Mutating a minibinder against Staphylococcus RsfS

Our target is the ribosomal silencing factor RsfS from Staphylococcus: MQVEQILDIAIKAVESKKAEEVISLNLEGIHDMADYFVICHGSNELQVQAIGRAVKEAADKEGINVSVFEGLNEARWILLDLSGVIVHIFHKDERGYYNIEKLYRDAPMKTYEEAY

We start from this 75-residue minibinder: MSKEERRRVVREQWRRLGRISPALRGPEIYFLVQTVARARGDDELVDEQVRKVAPRLSPEDREELLRLLEEFRRQ

Backbone model:
């Protein structure tokens, strides 16, 4: 499976639970540790958990290896590694504190609007 | 080294940091290791992230954290 297909699966999964301010960062050519970041947030802990579970379930359905799945119970910052597509799911109150987008300002960024 | 091997190294570095203190959250540790690999000698990027976790650590655990991060920079 191509990494862009994995990215699409991750984006659709977070959108399915109405994740907010969804972006992707293309890390190819920046470092070898990841191909993409997906960054989003939920408005409360239950939504954050629902987003995290949706990503895990989508990856499992497609046979994508999930090498990291952390933070689900606390629901303040959930991290999943989908074979080089790293999904960051924040509680809205935590996202600005870590500000991981700032560390990767040089990476090509795509924004995803939920038109529905 | 292939991307797959490098990612394996990152996961081992992550496990090593996780043993320092239960005060460190899994996503914070994982991102910290990624930040070290990305920084390529830019200490400000790493220091910013360390400052977010250091208040939760004893002086001994903070010293161990900094020692391991320095070791990881040399890889």
């Amino acid at each position: 499976m191509q990494v862009e297909q994995i990215l699409d699966i991750a984006i659709k999964a977070v959108e399915s639970k109405k994740a907010e301010e969804v972006i992707s960062l293309n890390l190819e050519g920046i470092h070898d540790m990841a191909d993409y970041f997906v960054i989003c947030h939920g408005s409360n802990e239950l939504q954050v958990q629902a987003i995290g579970r949706a990503v895990k379930e989508a990856a499992d359905k497609e046979g994508i290896n999930v090498s990291v799945f952390e933070g689900l119970n606390e629901a303040r910052w959930i991290l999943l590694d989908l074979s080089g597509v790293i999904v960051h799911i924040f509680h809205k109150d935590e996202r600005g504190y870590y500000n991981i987008e700032k560390l990767y300002r040089d990476a090509p960024m795509k924004t995803y609007e939920e038109a529905y | 080294m292939s991307k797959e091997e490098r990612r394996r190294v990152v996961r081992e570095q992550w496990r090593r940091l996780g043993r320092i203190s239960p005060a460190l959250r899994g996503p914070e540790i994982y991102f910290l290791v990624q930040t070290v690999a990305r920084a390529r000698g830019d200490d400000e990027l790493v220091d910013e992230q360390v400052r977010k976790v250091a208040p939760r650590l004893s002086p001994e655990d903070r010293e161990e954290l900094l020692r391991l991060l320095e070791e990881f920079r040399r890889q």

Every structure here is computed, and every effect comes from comparing predicted interfaces, so nothing has been measured.

The first candidate changes the binder's second helix with Pro27 to Ser, Glu28 to Ala and Gln34 to Arg, and it ranks far worse. The original residues rest against the target's Glu70, Trp77, Leu79, Tyr98 and Phe37. The variant has no reliable placement, and we cannot single out a cause.

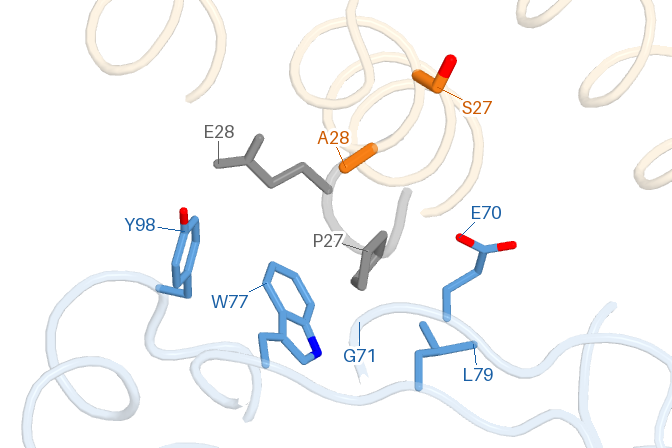
Pro27 to Ser and Glu28 to Ala are overlaid on the earlier pose near target Trp77, Leu79 and Tyr98, with old side chains gray, new ones orange and target residues blue. Only one of the repeated predictions is pictured each time, with dashes for its possible hydrogen bonds; the text follows the consensus of the predictions, so the two can differ.

Phe31 to Asn, in the same helix, is predicted to be beneficial. The ring touches the target's Phe37, Trp77, Ile100, Leu103 and Tyr104, whereas asparagine keeps only Trp77. However, binder Gln49 and Lys52 gain hydrogen bonds to the target backbone at Tyr98 and Tyr97. Perhaps the smaller residue lets the helices settle more closely. This becomes the parent sequence.

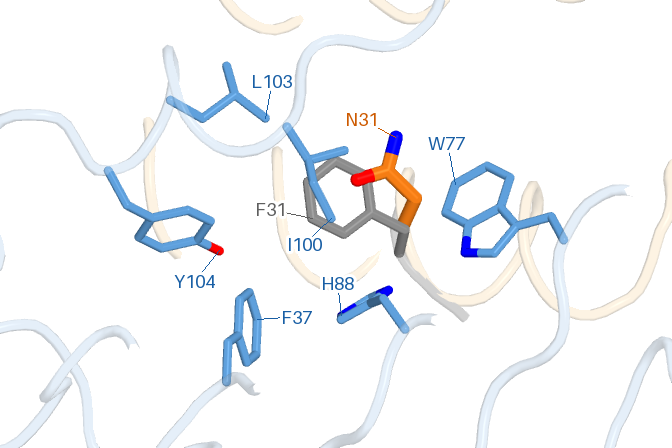
Phe31 to Asn is shown among target Phe37, Trp77, Ile100, Leu103 and Tyr104.

With Lys3 to Glu, Pro27 to Glu and Arg38 to Lys, predicted binding is greatly reduced. In the parent, Lys3 of the first helix pairs with the target's Asp35, Pro27 lies against its Glu70, and Arg38 of the second helix pairs with its Asp106. No dependable pose emerges, possibly because both new glutamates face acidic residues.

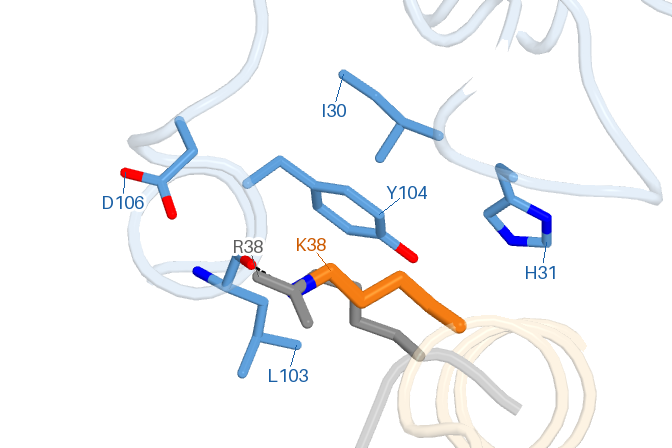
Arg38 to Lys is shown near target Leu103, Tyr104 and Asp106.

Arg25 to Gln, early in the second helix, ranks worse. Arginine makes a salt bridge with the target's Glu94 and a hydrogen bond to its Tyr98. The shorter, neutral glutamine merely grazes Glu74, suggesting that reach and charge help here.

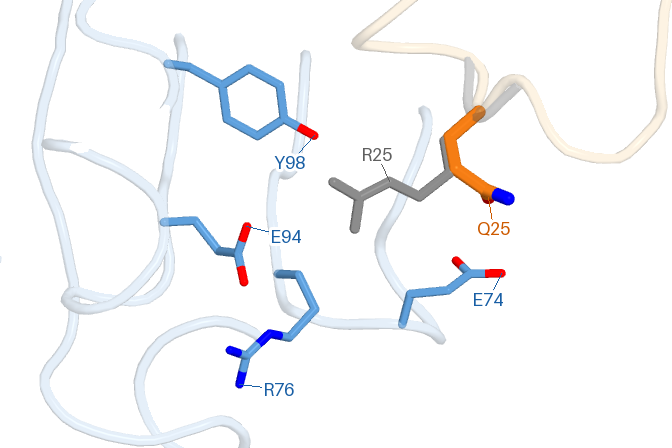
Arg25 to Gln is shown with target Glu74, Glu94 and Tyr98.

In the third helix, Lys52 to Ala is expected to reduce affinity sharply. Alanine still touches the target's Tyr97 and Tyr98 and keeps its own backbone hydrogen bond, but lysine's side-chain bonds to their backbone disappear. A methyl group may also cover too little of these rings.

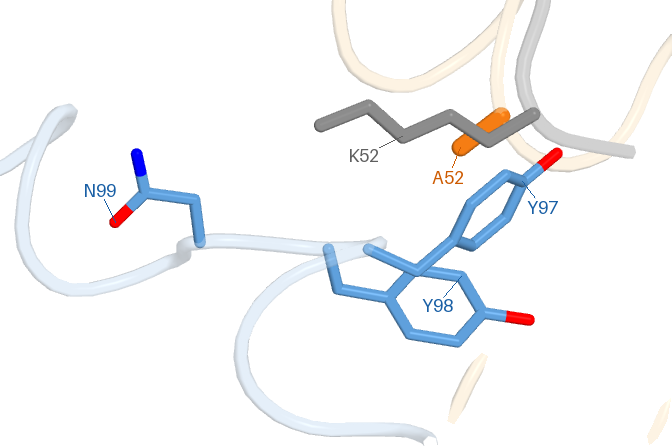
Lys52 to Ala is shown beside target Tyr97 and Tyr98.

Lys52 to Phe ranks far worse too. The ring meets both target tyrosines without any of lysine's hydrogen bonds, and binder Arg7 loses contacts with the target's Asp32 and Ala34. A rigid ring may shift the whole binder.

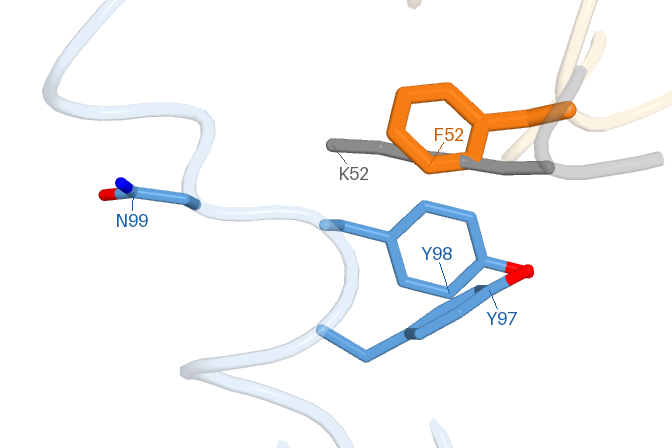
Lys52 to Phe is shown against target Tyr97 and Tyr98.

Asn31 to Leu is predicted to be deleterious. Leucine adds contacts with the target's Tyr98 and Ile100, but binder Gln49 leaves the target's Leu103, and Lys52 loses its backbone bond to Tyr97. As with phenylalanine, hydrophobic bulk here seems to compromise the third helix's fit.

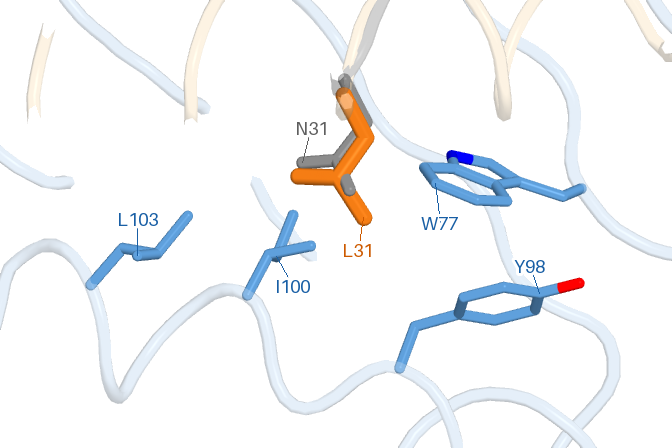
Asn31 to Leu is shown with target Trp77, Tyr98 and Ile100.

Combining Glu28 to Arg, Arg38 to Ile and Lys52 to Ala reduces predicted binding. Arg28 preserves the glutamate's contacts and pairs with the target's Glu94, which binder Arg25 gives up. Ile38 cannot bond to the target's Leu103 backbone or Asp106, and Ala52 only brushes the tyrosines. The drop is smaller than for Ala52 alone, so something here may compensate.

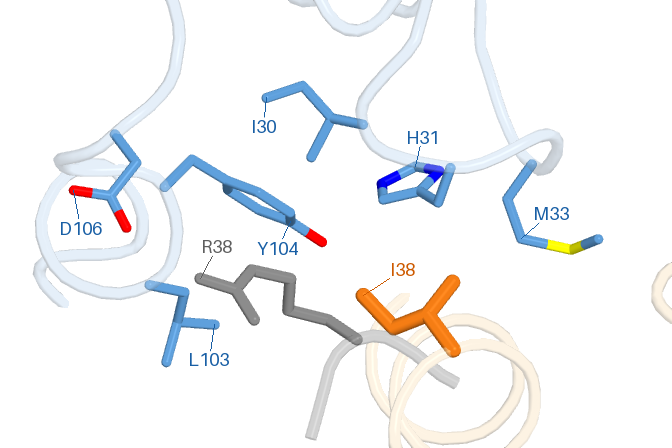
Arg38 to Ile is shown among target His31, Met33, Tyr104 and Asp106.

The candidate with Val33 to Ala, Gln34 to Asn and Arg40 to Leu ranks worse. Ala33 loses a marginal touch on the target's Met33. The shorter Asn34 keeps Met33 but misses the target's His31 and Phe37. In the following loop, leucine cannot replace arginine's hydrogen bond to the target's Ile30 backbone. Any of these losses could contribute.

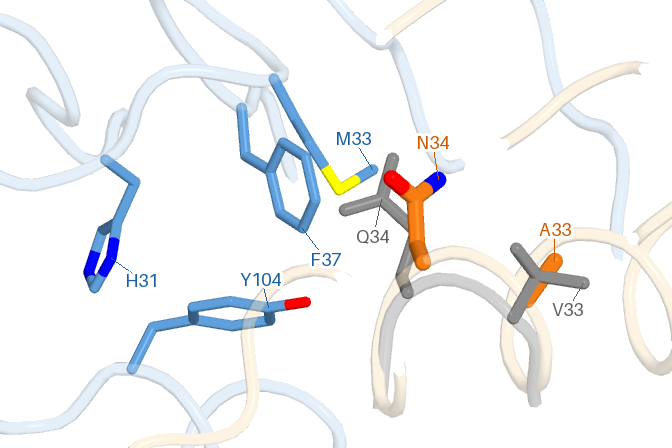
Gln34 to Asn and Val33 to Ala are shown near target His31, Met33 and Phe37.

Together, Arg25 to Lys, Arg38 to Ala and Arg51 to Leu are expected to reduce affinity. Lys25 retains the charge yet makes no lasting contact, and Ala38 gives up the target's Leu103, Tyr104 and Asp106. Position 51, in the third helix, stays clear of the target, so the other two are likelier causes.

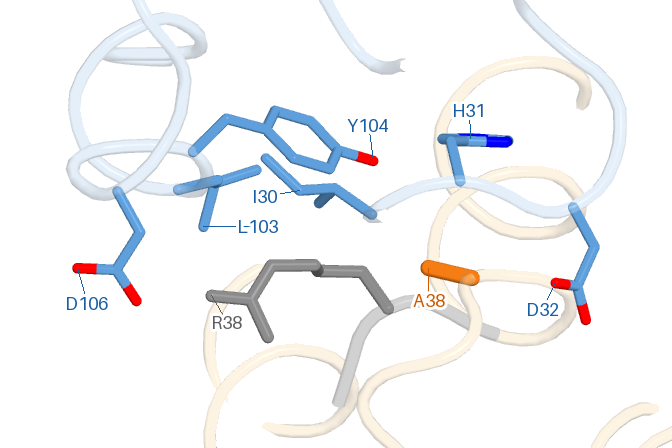
Arg38 to Ala is shown with target Leu103, Tyr104 and Asp106.

Tyr30 to Leu, Ala37 to Val and Leu45 to Val prove strongly deleterious in the prediction. From the second helix, the parent's Tyr30 covers the target's Leu79 and Ile86, and Ala37 meets its Met33. Leu45, in the third, skims its Leu103. The variant's position is uncertain, which suggests that hydrophobic character alone is insufficient without the right shape.

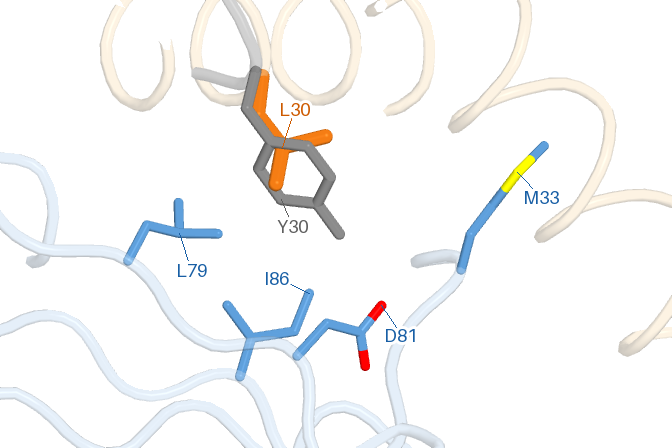
Tyr30 to Leu is shown near target Leu79, Asp81 and Ile86.

For Arg25 to Tyr, Glu48 to Gln and Lys52 to Asn, predicted binding is much reduced. Tyr25 trades the target's Glu94 and Tyr98 for Gly71, Glu74 and the Trp77 backbone. In the third helix, neutral Gln48 loses a salt bridge to the target's Lys102, and Asn52 hardly reaches Tyr97. The new contacts apparently do not repay these losses.

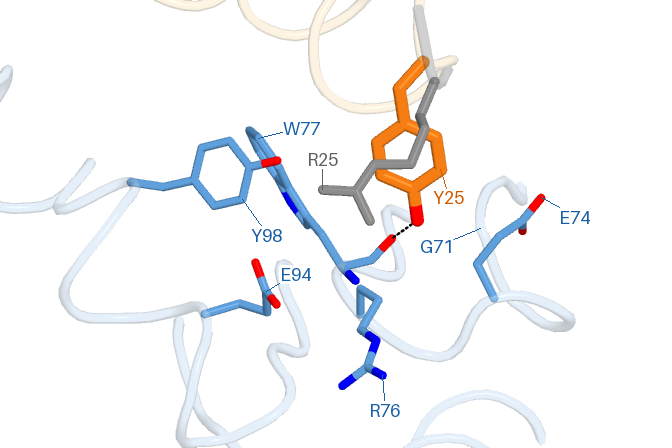
Arg25 to Tyr is shown among target Gly71, Glu74, Trp77 and Glu94.

Glu28 to Gln, Arg40 to Gly and Gln49 to Ile rank far worse as a set. The parent residues donate or accept hydrogen bonds at the target's Tyr98 and Ile30, something the glycine and isoleucine side chains cannot do. Without a trustworthy complex, we cannot say which mutation matters most.

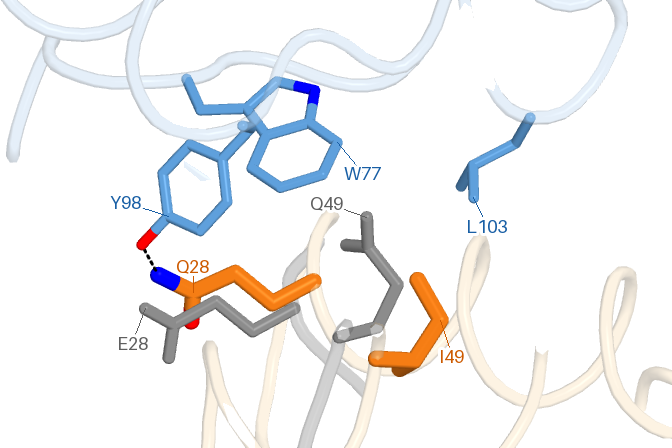
Glu28 to Gln and Gln49 to Ile are shown near target Trp77, Tyr98 and Leu103.

Arg25 to Phe is expected to reduce affinity greatly. The ring scarcely reaches the target's Glu70. Binder Arg56 takes over the bonds to Glu94 and Tyr98, so losing those partners cannot fully explain the drop. Phenylalanine may simply suit these acidic surroundings poorly.

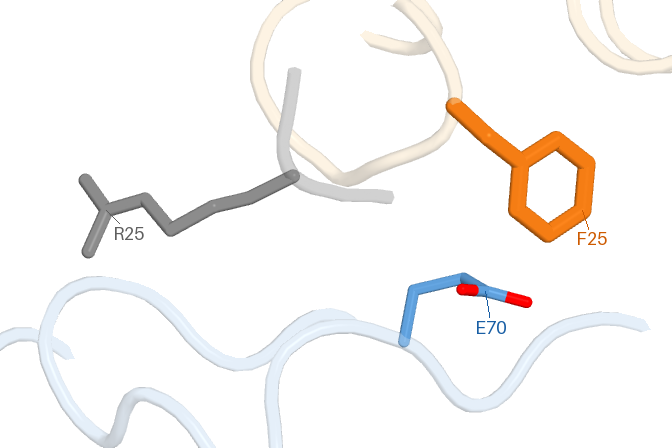
Arg25 to Phe is shown near target Glu70, with the old binder overlaid on the new pose.

Pro27 to Gln is predicted to be neutral. Glutamine keeps the target's Trp77 and Leu79, and exchanges contact with Glu70 for a hydrogen bond to the Trp77 backbone. Gains and losses elsewhere, including the loss of binder Arg25's salt bridge, seem to balance. We keep the parent sequence.

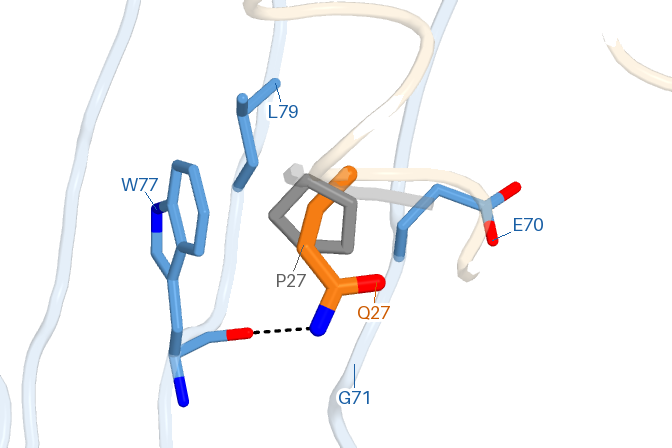
Pro27 to Gln is shown with target Glu70, Trp77 and Leu79.

With Val10 to Phe, Pro27 to Ala and Gln34 to Ser, predicted binding is improved. Phe10, in the first helix, offers a broader surface to the target's Met33. Ala27 holds Trp77 and Leu79, while Ser34 exchanges glutamine's contacts for a hydrogen bond to the target's Tyr104. Binder Tyr30 now reaches the target's Phe37 and His88, perhaps using the vacated space. The credit is shared, and all three mutations enter the parent sequence.

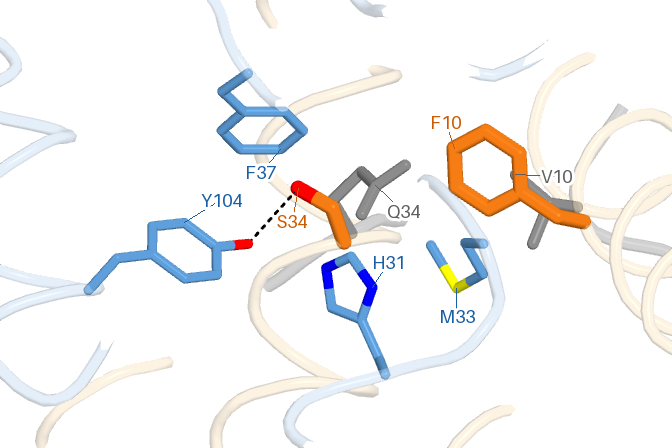
Gln34 to Ser and Val10 to Phe are shown with target His31, Met33, Phe37 and Tyr104.

On this background, Glu28 to Val ranks far worse. Glutamate lies along the target's Trp77 and Tyr98 and hydrogen bonds to the tyrosine, whereas the valine variant finds no convincing pose. A short, branched side chain probably fits poorly against these rings.

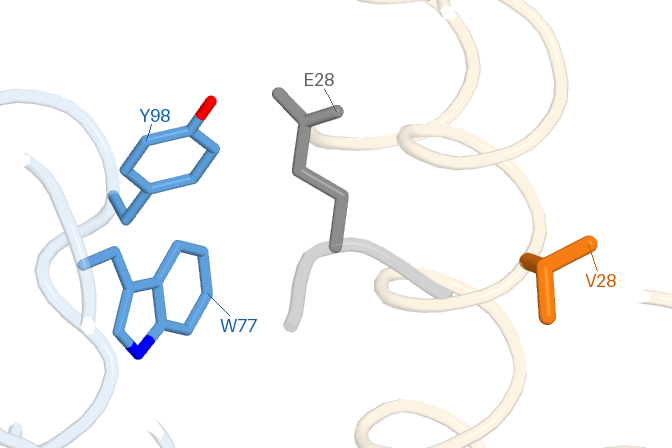
Glu28 to Val is overlaid on the earlier pose beside target Trp77 and Tyr98.

Val9 to Leu, Ile29 to Gly and Lys52 to Leu are together expected to enhance affinity. Positions 9 and 29, in the first and second helices, make no persistent target contact before or after. Leu52 keeps the backbone bond to the target's Tyr97 and rests on both tyrosines, plausibly fitting better than alanine or phenylalanine. Binder Ser34 gains a bond to the target's His31, while Arg25, Glu28 and Gln49 lose polar contacts. The contacts do not clearly explain the gain, but this is our new parent sequence.

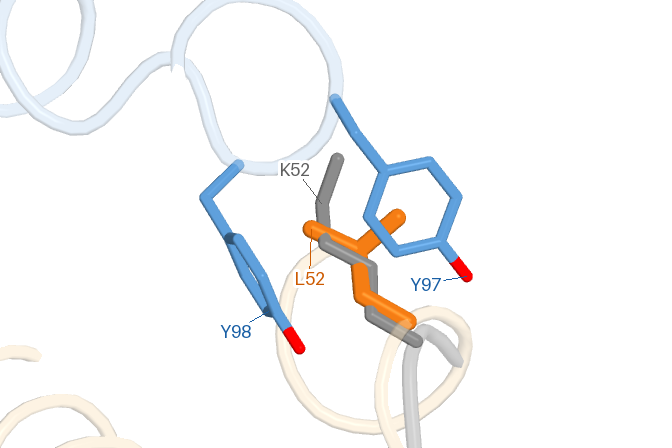
Lys52 to Leu is shown against target Tyr97 and Tyr98.

Phe10 to Leu, Tyr30 to Gln and Leu52 to Glu greatly reduce predicted binding. The parent residues cover the target's Met33, its Phe37, Leu79 and Ile86 patch, and its tyrosine pair, respectively. The variant cannot be placed with confidence, perhaps because two of these hydrophobic contacts turn polar.

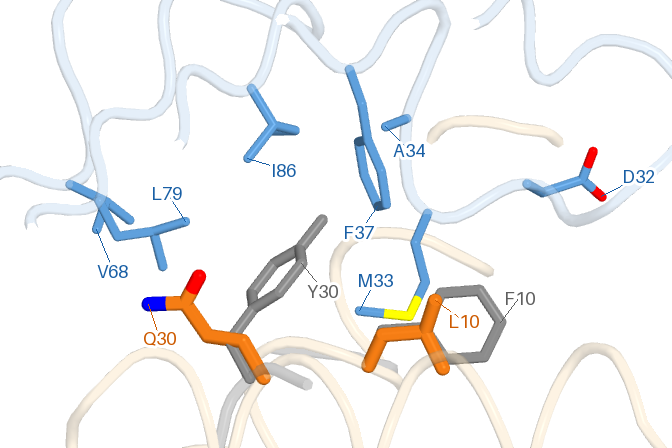
Tyr30 to Gln and Phe10 to Leu are overlaid on the earlier pose near target Met33, Phe37, Leu79 and Ile86.

The best design carries Leu9, Phe10, Ala27, Gly29, Asn31, Ser34 and Leu52. It ranks far better than the start, and its interface is predicted with confidence.

Its sequence is: MSKEERRRLFREQWRRLGRISPALRGAEGYNLVSTVARARGDDELVDEQVRLVAPRLSPEDREELLRLLEEFRRQ

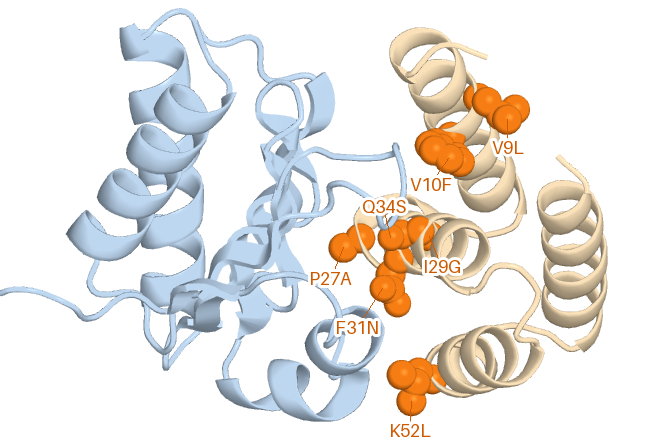
The final complex shows the target in pale blue, the binder in pale orange and the changed side chains as orange spheres.

So what does RsfS want? The predictions favor positive charge from binder Lys3, Arg6 and Arg7 at the target's Asp32 and Asp35, and from Arg38 at its Asp106. They favor aromatic cover, with Phe10 on the target's Met33, Trp14 on its Val68 and Leu79, and Tyr30 on its Phe37, Leu79 and Ile86. Most of these preferences rest on contacts and combined mutations.

Single mutations support a small polar residue at binder position 31, glutamate at 28 and arginine at 25, although that arginine's salt bridge is dispensable. Position 27 tolerates proline, glutamine or alanine, and serine at 34 bonds to the target's His31 and Tyr104. At 52, lysine or leucine suits the target's Tyr97 and Tyr98. The predictions disfavor hydrophobic bulk at 31, valine at 28, glutamine or phenylalanine at 25, and alanine or phenylalanine at 52.